# An antibody Fv against a bacterial DUF433 protein

An aspartate at the end of a short acidic helix is the most distinctive residue of this site on a bacterial DUF433 domain-containing protein. Around it lie two tyrosines, a second helix and neighboring loops. All structures and binding outcomes described here were computed, not measured.

Target sequence: MDSIVSDPEILGGTPIFKGTRVPVKTLFDYLISGVSNLQDFLEDYPSVNPEDAKLVIEALGAKKNVLTGGFRE

Starting Fv, heavy and light chains: VH: QVHLVQSGAEVKEPGSSVTVSCKASGGPFKYLVISWVRQAPGQGLEWMGGIVIIYGTATSAQRFQGRVTFTADESTTTVYMDLSSLRSDDTAVYYCARSRPPDLSDPSDPYFSYLRSWGQGTLVTVSS VL: EIVMTQSPATLSLSSGERATLSCRASRSIGTNLAWYQQKPGQAPRLLIYDASKLKTGFSARFAGSGSGTEFTLTISSLQSEDSAIYYCQQYYSSGSSTFGQGTKVEIK

Predicted starting complex, target first:
């Protein structure tokens, strides 16, 4: 997936959105919180390409089949 | 949408301290950045400082150094401003306000930016 | 500290007129400037961020412009609900944000 990179020199190799220093985990923390959505995340992290965030969500099935089931629809 | 609800109005004596609370909802608490802004009656806005919750970093404006402390409690999703050694010119409405988190992708991005969401304000009156 | 100076102090105009509010920074702040609208008895509301970006929910009658040290807020056709005090804020310095003293906009 071209949307995510892990570089040992950036945040110890933490998966980040390509071209940024924003961890992919941050997106999931927003989504799993039960009180925020993708749009809230994108407004807070404008460096993240919206299509990359959508692709990450679709790849994990988070929109339809959230890991915890508590995803805001 | 992050929503901020503050504690009620307070009347204080000179030399005492006040704690104003700011309960946050509508966003993941650890990613919030909360500033405090005050407004004396009939006057403009004055930035006091704030806290970047995920980093545990608190900053105060120079004129409040030594008198103001900002803390956060994750279990109650509440941020606190403690102002000590109160004087009559501390009479003001105190606002908490939320900005977006700093984005380390841009090294020029400030920790405290524009204030997207504001609490309703807390009037603190220091008797003369 | 970066001093923000707003002018005029009060702007009294008729409905439908164009309002122009100025904010000057004591040194360059790039585009790290926001405008806030505050009505009596209410908290301020974010109106413009990053000098020129309009906050969702405000009419396109509001426009911000400028960079460096000179910034302008324009209201293209003043409406009665626009009567408020407008503040600019710099956030260039991470440890020392400051506001201008405000411009009061009134409808004659």
């Amino acid at each position: 997936m071209d949307s995510i990179v892990s570089d040992p020199e950036i945040l110890g190799g933490t998966p980040i959105f390509k071209g940024t220093r924003v961890p992919v985990k941050t997106l999931f923390d927003y989504l799993i919180s039960g009180v925020s959505n993708l749009q809230d995340f994108l407004e807070d992290y404008p460096s993240v390409n919206p299509e990359d965030a959508k692709l990450v969500i679709e790849a994990l099935g988070a929109k339809k089949n959230v890991l915890t089931g508590g995803f805001r629809e | 949408q992050v929503h901020l609800v503050q504690s009620g109005a307070e009347v204080k004596e000179p030399g005492s301290s006040v704690t104003v609370s700011c309960k946050a909802s509508g966003g993941p608490f650890k990613y919030l950045v909360i500033s405090w802004v005050r407004q004396a009656p009939g006057q403009g806005l004055e930035w006091m400082g704030g806290i970047v919750i995920i980093y545990g970093t608190a900053t105060s404006a120079q004129r409040f150094q030594g008198r103001v402390t900002f803390t956060a409690d994750e279990s109650t999703t509440t941020v606190y401003m403690d102002l000590s050694s109160l004087r009559s010119d501390d009479t003001a409405v105190y606002y908490c306000a939320r900005s977006r988190p700093p984005d380390l992708s841009d090294p020029s991005d400030p920790y405290f930016s524009y204030l997207r969401s504001w609490g309703q304000g807390t009037l603190v009156t220091v008797s003369s | 500290e970066i001093v923000m100076t707003q002018s005029p102090a009060t702007l009294s105009l008729s409905s439908g007129e164009r309002a122009t509010l100025s904010c000057r920074a004591s040194r360059s702040i790039g585009t790290n400037l926001a405008w806030y609208q505050q009505k009596p008895g209410q908290a301020p509301r974010l109106l413009i961020y990053d000098a020129s970006k309009l906050k969702t929910g405000f009419s396109a009658r509001f426009a911000g412009s400028g960079s460096g040290t000179e910034f302008t807020l324009t209201i293209s056709s003043l409406q009665s609900e626009d009567s408020a005090i407008y503040y600019c804020q710099q956030y260039y310095s991470s440890g020392s944000s400051t506001f201008g003293q405000g411009t009061k906009v009134e409808i004659k």

Numbering runs sequentially along each chain, rather than by an antibody scheme. The aspartate is target Asp44, which began in a salt bridge with heavy Arg98. The heavy chain's third binding loop, CDR-H3, covered this region and reached target Thr20, Arg21 and Ser47. Its first, CDR-H1, lay against the helix carrying target Thr26, Asp29 and Tyr30.

Each variant was built on the best design so far and compared with it.

## CDR-H3 and its surroundings

The first variant combined heavy V33A and Y114A, at positions with no steady target contact. As a result of these mutations, predicted affinity fell sharply, and they were dropped. No reliable binding pose emerged. The contacts do not explain this, though trimming both side chains may have removed support for the loops.

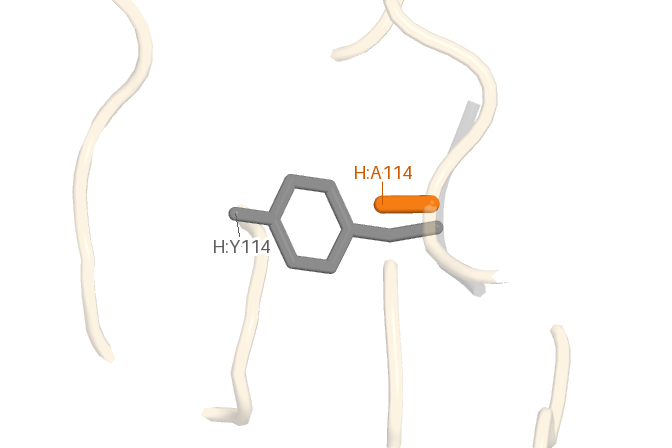
Heavy Y114A, with the old side chain gray and the new one orange; target residues, blue in close-ups, are too distant to be drawn here. Only one of the repeated predictions is pictured each time, with dashes for its possible hydrogen bonds; some don't hold up in repeat predictions, and the text doesn't count them.

Next came heavy L104Y and Y111E. Leu104 had packed against target Arg21, while Tyr111 had no steady contact. This variant was predicted to bind better and became the best design so far. Tyr104 only grazed target Arg21 and Glu111 stayed clear, but heavy Asp103 gained a hydrogen bond to the backbone of target Ser47. The loop may have settled more favorably, through either mutation or both.

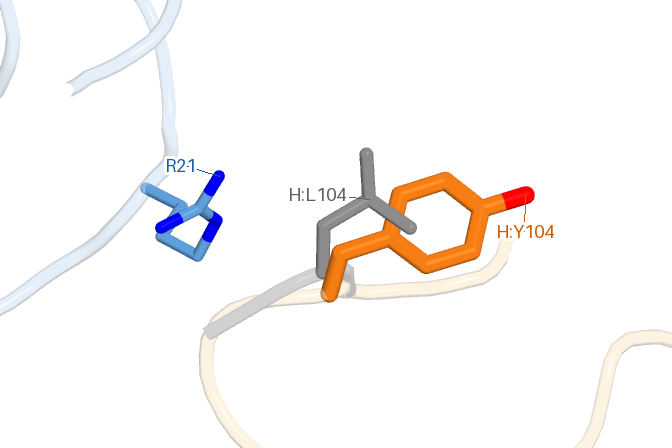
Heavy L104Y beside target Arg21.

Heavy R98K, D103R and Y114W followed. Arg98 had paired with target Asp44, Asp103 had hydrogen-bonded to target Ser47, and Tyr114 had brushed target Glu43. With these mutations, predicted binding suffered badly, and none was kept. Lys98 preserved the salt bridge and Trp114 the light touch, but Arg103 made no steady contact. Heavy Ser105 also lost its hold on target Thr20 and Arg21, which a new backbone hydrogen bond from heavy Gln1 to target Asp40 apparently could not offset. Arginine cannot replace aspartate as a hydrogen-bond acceptor and may have displaced the loop.

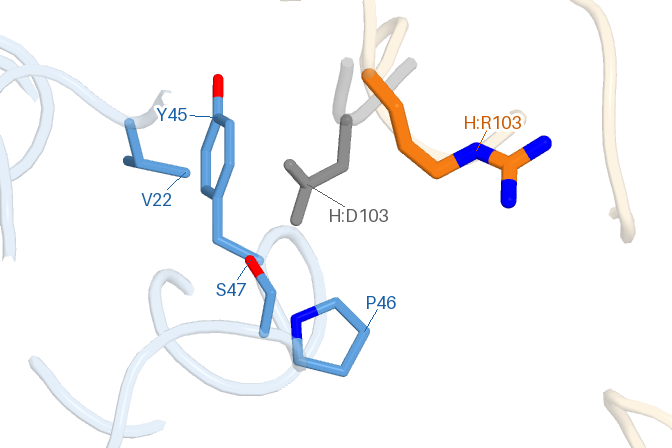
Heavy D103R near target Val22, Tyr45, Pro46 and Ser47.

Heavy K30Y and R116A replaced two positive residues. Lys30 had formed a salt bridge with target Asp29, though close to the like-charged target Lys25, and Arg116 had paired with target Glu43 and Asp44. For predicted binding, the pair was strongly detrimental and was discarded. The model found no convincing pose, plausibly because this largely acidic surface had lost complementary charge in separate places at once.

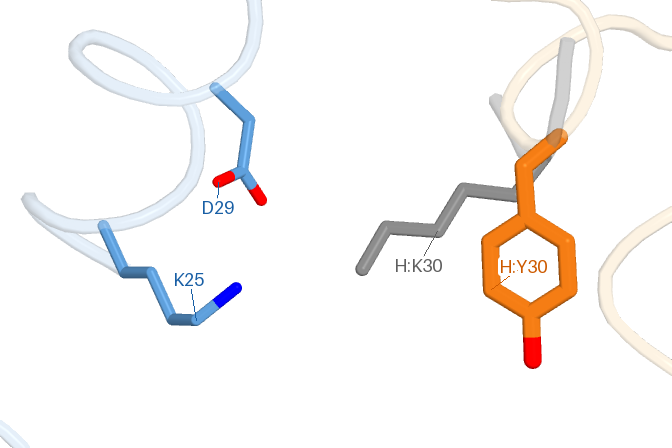
Heavy K30Y near target Lys25 and Asp29.

Heavy R100G and P102E altered the middle of CDR-H3, where Arg100 had packed against target Asp44 and Pro46, and Pro102 had just reached target Tyr45. Bearing these substitutions, the binder was predicted to bind far less strongly, so they were set aside. Its placement became uncertain. Adding glycine and removing proline probably loosened the loop, while the charge shift would disfavor an acidic partner.

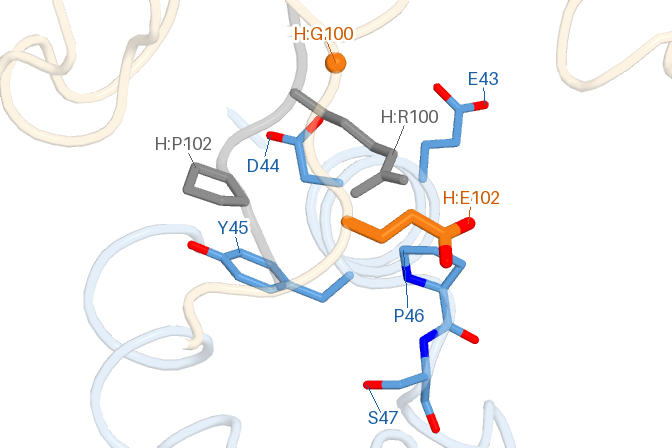
Heavy R100G and P102E, laid onto the earlier design's pose, near target Glu43, Asp44, Tyr45, Pro46 and Ser47.

Heavy V33T, heavy L115F and light K55A all changed residues without steady target contacts. As a result of the three, predicted affinity increased, and they were carried forward in the new best design so far. None of the new side chains engaged the target. Heavy Arg116 actually lost its salt bridges, and heavy Asp103 its bond to the target Ser47 backbone. The contacts do not account for the gain; better internal support for the loops is one possibility.

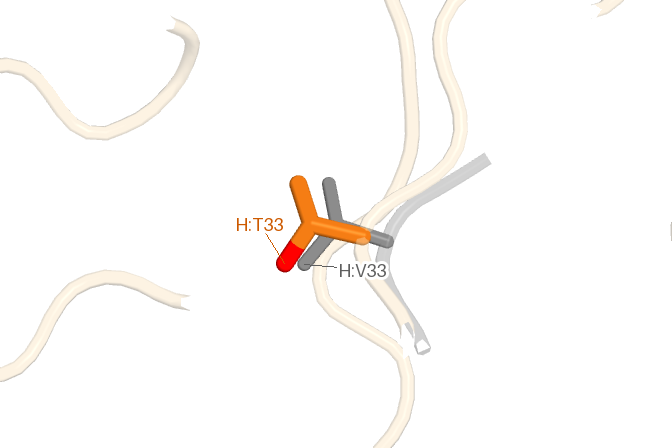
Heavy V33T, with no target residue near enough to be drawn.

## CDR-H1 and the CDR-H3 tip

The next variant carried heavy G26N, Y31W and S105T. Gly26 had skimmed target Val35. Tyr31 had packed against target Thr26, Asp29 and Tyr30, hydrogen-bonding to Asp29. Ser105 had packed against target Thr20 and hydrogen-bonded to target Ser47 and the Arg21 backbone. The variant was predicted to bind much worse and was dropped. Yet Trp31 and Thr105 retained those interactions, Thr105 added packing on target Ser47, Asn26 packed against target Val35, and heavy Arg116 regained its bridge to target Glu43. The contacts leave the loss unexplained, although bulkier side chains might have strained the fit.

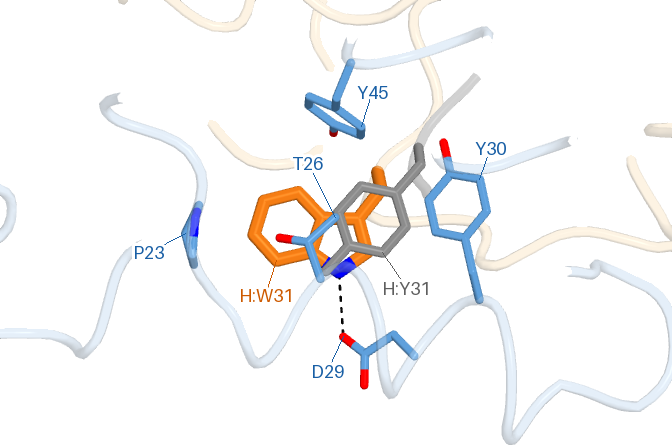
Heavy Y31W among target Pro23, Thr26, Asp29, Tyr30 and Tyr45.

Heavy Y31G, R98G and S105V changed the residues that met the target's Asp29 helix, Asp44 and Arg21 backbone, respectively. Here predicted binding suffered severely, and the mutations were not retained. No dependable pose remained. Glycine offers neither a ring nor a charge, and valine has no hydroxyl, so several anchors probably vanished together.

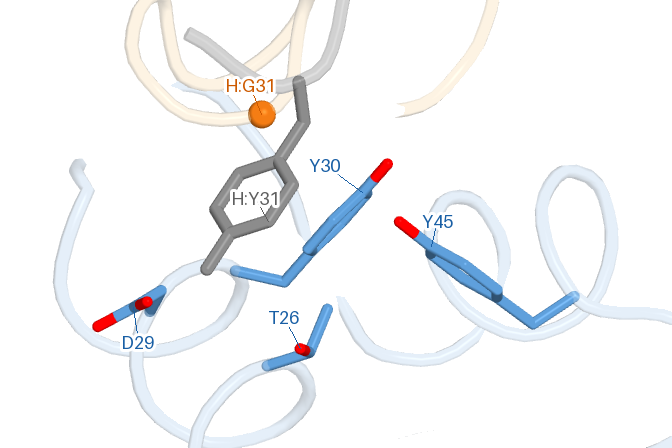
Heavy Y31G near target Thr26, Asp29, Tyr30 and Tyr45.

Heavy P28V, Y31H and D103R came next. Pro28 and Tyr31 had both rested on target Tyr30, while Asp103 had packed against target Tyr45 and bonded to target Ser47. For binding, this combination was predicted to be highly detrimental, and it was abandoned. The complex could not be modeled with confidence. Histidine may fit the helix less well than tyrosine, but D103R had already appeared in a much weaker variant and could share the blame.

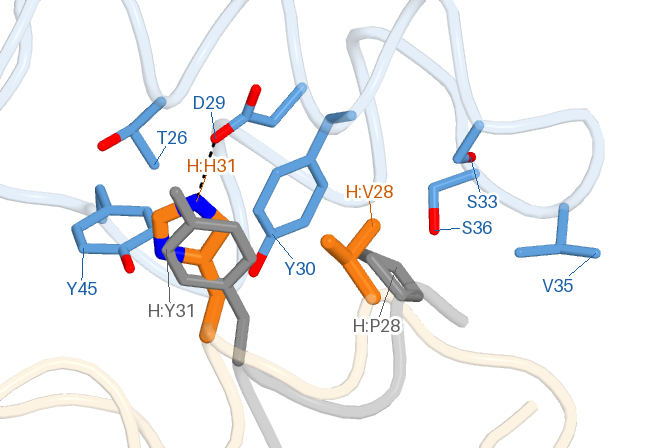
Heavy Y31H and P28V near target Thr26, Asp29, Tyr30, Ser33, Val35 and Tyr45.

Heavy P28G and S105L replaced the proline against target Tyr30 and the serine bonded to target Arg21 and Ser47. With these substitutions, the binder was expected to bind much less strongly, and neither was kept. It had no well-defined pose. Glycine gives up proline's rigidity and packing surface, while leucine likely crowds a spot suited to a small polar group.

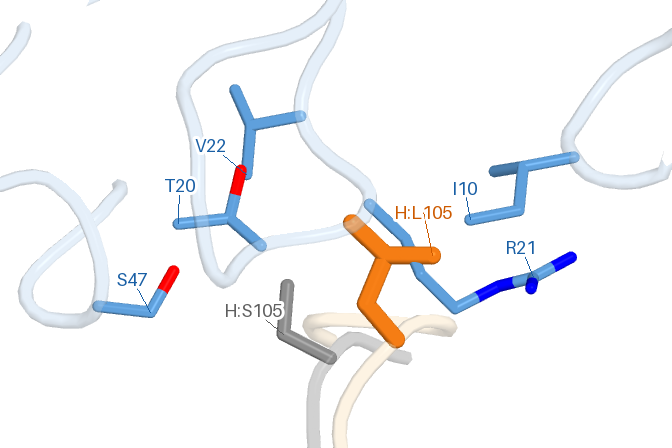
Heavy S105L, laid onto the earlier design's pose, near target Ile10, Thr20, Arg21, Val22 and Ser47.

Heavy G26F, P28W and K30V all fell within CDR-H1, where the old residues had met target Val35, Tyr30 and Asp29, respectively. As a result of these mutations, computed affinity decreased steeply, and they were discarded. Phe26 packed against target Val35, Trp28 lay on target Ser33 instead of Tyr30, and Val30 made no steady contact. Heavy Arg116 again bridged to target Glu43. The new contacts seemingly could not replace the proline's packing and the lysine's salt bridge, even with the repulsion from target Lys25 removed.

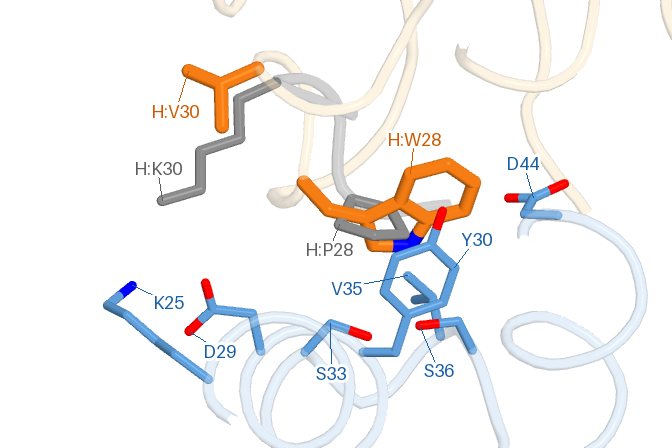
Heavy P28W and K30V near target Lys25, Asp29, Tyr30, Ser33 and Val35.

## Around target Asp29 and Asp44

Another variant joined heavy Y31F, R98T and R116T. Tyr31 had bonded to target Asp29, Arg98 had paired with target Asp44, and Arg116 had by then only brushed target Glu43. This variant was predicted to bind far worse and was dropped. The model could not place it reliably. Phenylalanine keeps the ring but lacks the hydroxyl, and threonine cannot form a salt bridge, so both target aspartates probably lost partners.

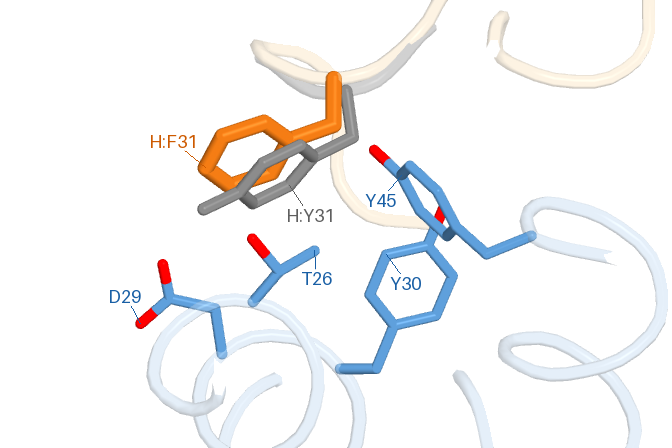
Heavy Y31F, laid onto the earlier design's pose, near target Thr26, Asp29, Tyr30 and Tyr45.

Heavy G26Y, Y31R and R98Q altered the contacts with target Val35, the Asp29 helix and Asp44, respectively. Predicted binding suffered greatly, leaving the best design so far unchanged. No credible pose appeared. Arginine at heavy 31 could in principle pair with target Asp29, but might pack poorly and be repelled by target Lys25, while glutamine removed the charge facing target Asp44.

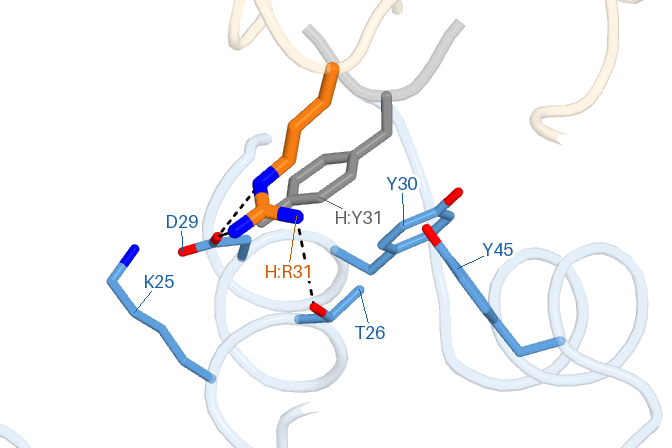
Heavy Y31R near target Lys25, Thr26, Asp29, Tyr30 and Tyr45.

Heavy Y31W returned alongside D103S and S105Y. Tyr31 had held the target's Asp29 helix, and Asp103 and Ser105 had both bonded to target Ser47. For predicted binding, the set was severely detrimental and was not kept. Its pose was unresolved. Since Trp31 had previously kept its contacts, albeit in a weaker variant, the CDR-H3 mutations may explain the missing pose.

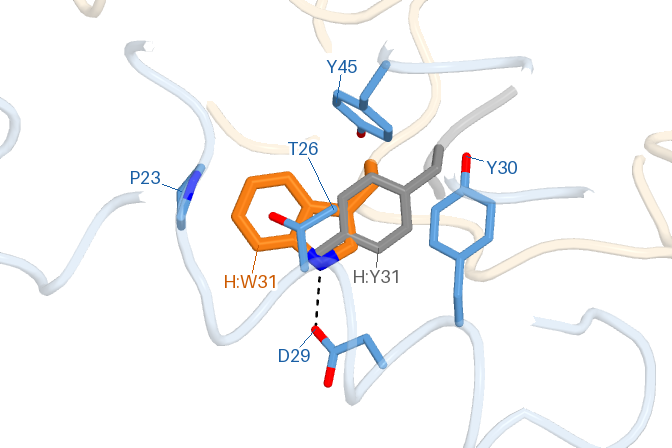
Heavy Y31W beside target Pro23, Thr26, Asp29, Tyr30 and Tyr45.

Heavy G26R and G27A replaced glycines that had lightly touched target Val35. Bearing these substitutions, the binder was predicted to bind with about the same strength, and the best design so far stood. Both new residues only grazed target Val35 and Ser36, suggesting that this edge had room for them but offered little in return.

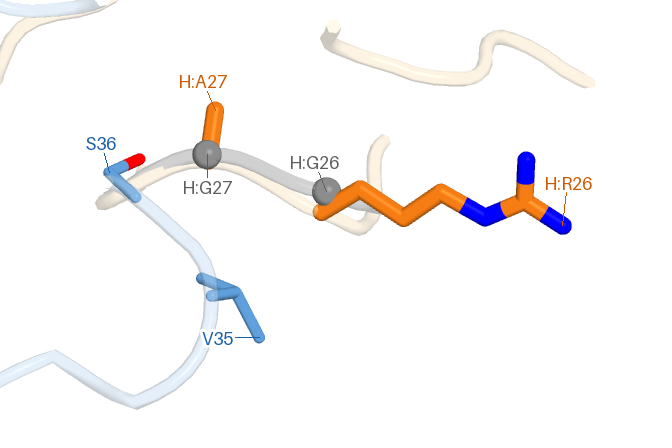
Heavy G26R and G27A beside target Val35 and Ser36.

Heavy R98Y, Y104F and Y114H changed the partner of target Asp44, a residue skimming target Arg21, and one without steady contact. As a result, predicted affinity dropped markedly, and the mutations were rejected. Tyr98 hydrogen-bonded to target Asp44, and heavy Arg116 formed a salt bridge there. Phe104 still skimmed target Arg21, and His114 stayed clear. A neutral hydrogen bond may be a poor substitute for Arg98's charge, though every variant altering heavy Tyr114 also fared badly.

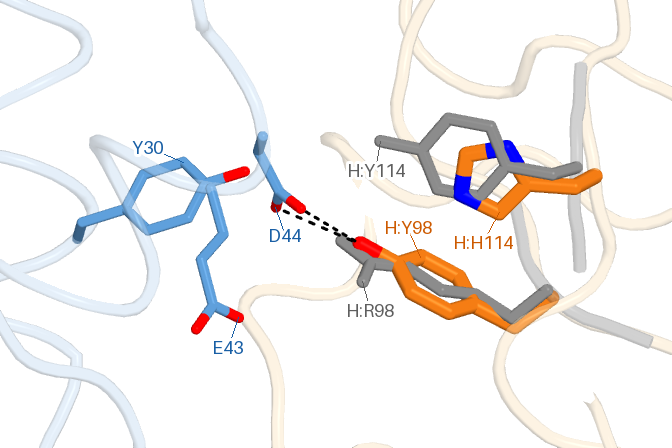
Heavy R98Y and Y114H near target Tyr30, Glu43 and Asp44.

## The whole interface

The best design overall carried heavy V33T, L104Y, Y111E and L115F with light K55A. It was predicted to bind far better than the starting Fv, with moderate confidence in the modeled interface.

Final sequence: VH: QVHLVQSGAEVKEPGSSVTVSCKASGGPFKYLTISWVRQAPGQGLEWMGGIVIIYGTATSAQRFQGRVTFTADESTTTVYMDLSSLRSDDTAVYYCARSRPPDYSDPSDPEFSYFRSWGQGTLVTVSS VL: EIVMTQSPATLSLSSGERATLSCRASRSIGTNLAWYQQKPGQAPRLLIYDASKLATGFSARFAGSGSGTEFTLTISSLQSEDSAIYYCQQYYSSGSSTFGQGTKVEIK

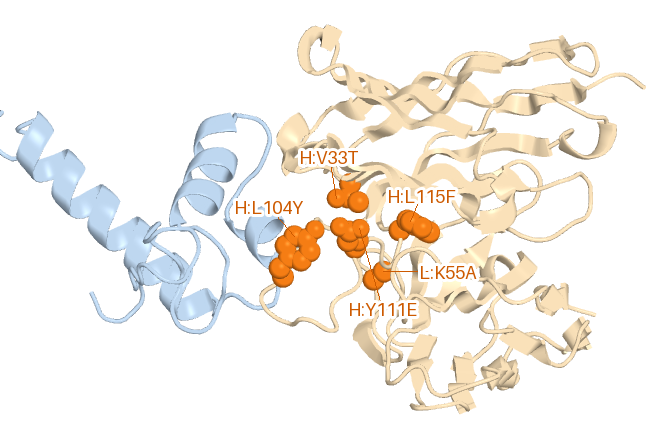
The final complex, with the target pale blue, the binder pale orange and side chains that differ from the start as orange spheres.

The predictions favored an interface carried by two heavy-chain loops, although mutations always came in groups, so individual preferences remain inferences. In CDR-H1, they favored compact, rigid Pro28 against target Tyr30, positive Lys30 beside target Asp29, and Tyr31, whose ring packed on the helix while its hydroxyl could bond to Asp29.

In CDR-H3, they favored Arg98 opposite target Asp44, with Arg100 and Pro101 packing along target Asp44, Tyr45 and Pro46. The tip was best served by a short hydrogen-bond acceptor, Asp103, for target Ser47, and a small hydroxyl residue, Ser105, for Ser47 and the target Arg21 backbone.

The predictions argued against removing the charges facing the target's aspartates, reversing the charge at heavy 103, enlarging heavy 105, or replacing heavy Pro28, Tyr31 or Tyr114. Extra packing on target Val35 and a salt bridge to target Glu43 did not rescue weaker variants. The predicted gains came from keeping the central side chains and changing residues that touched the target little or not at all in the improved designs.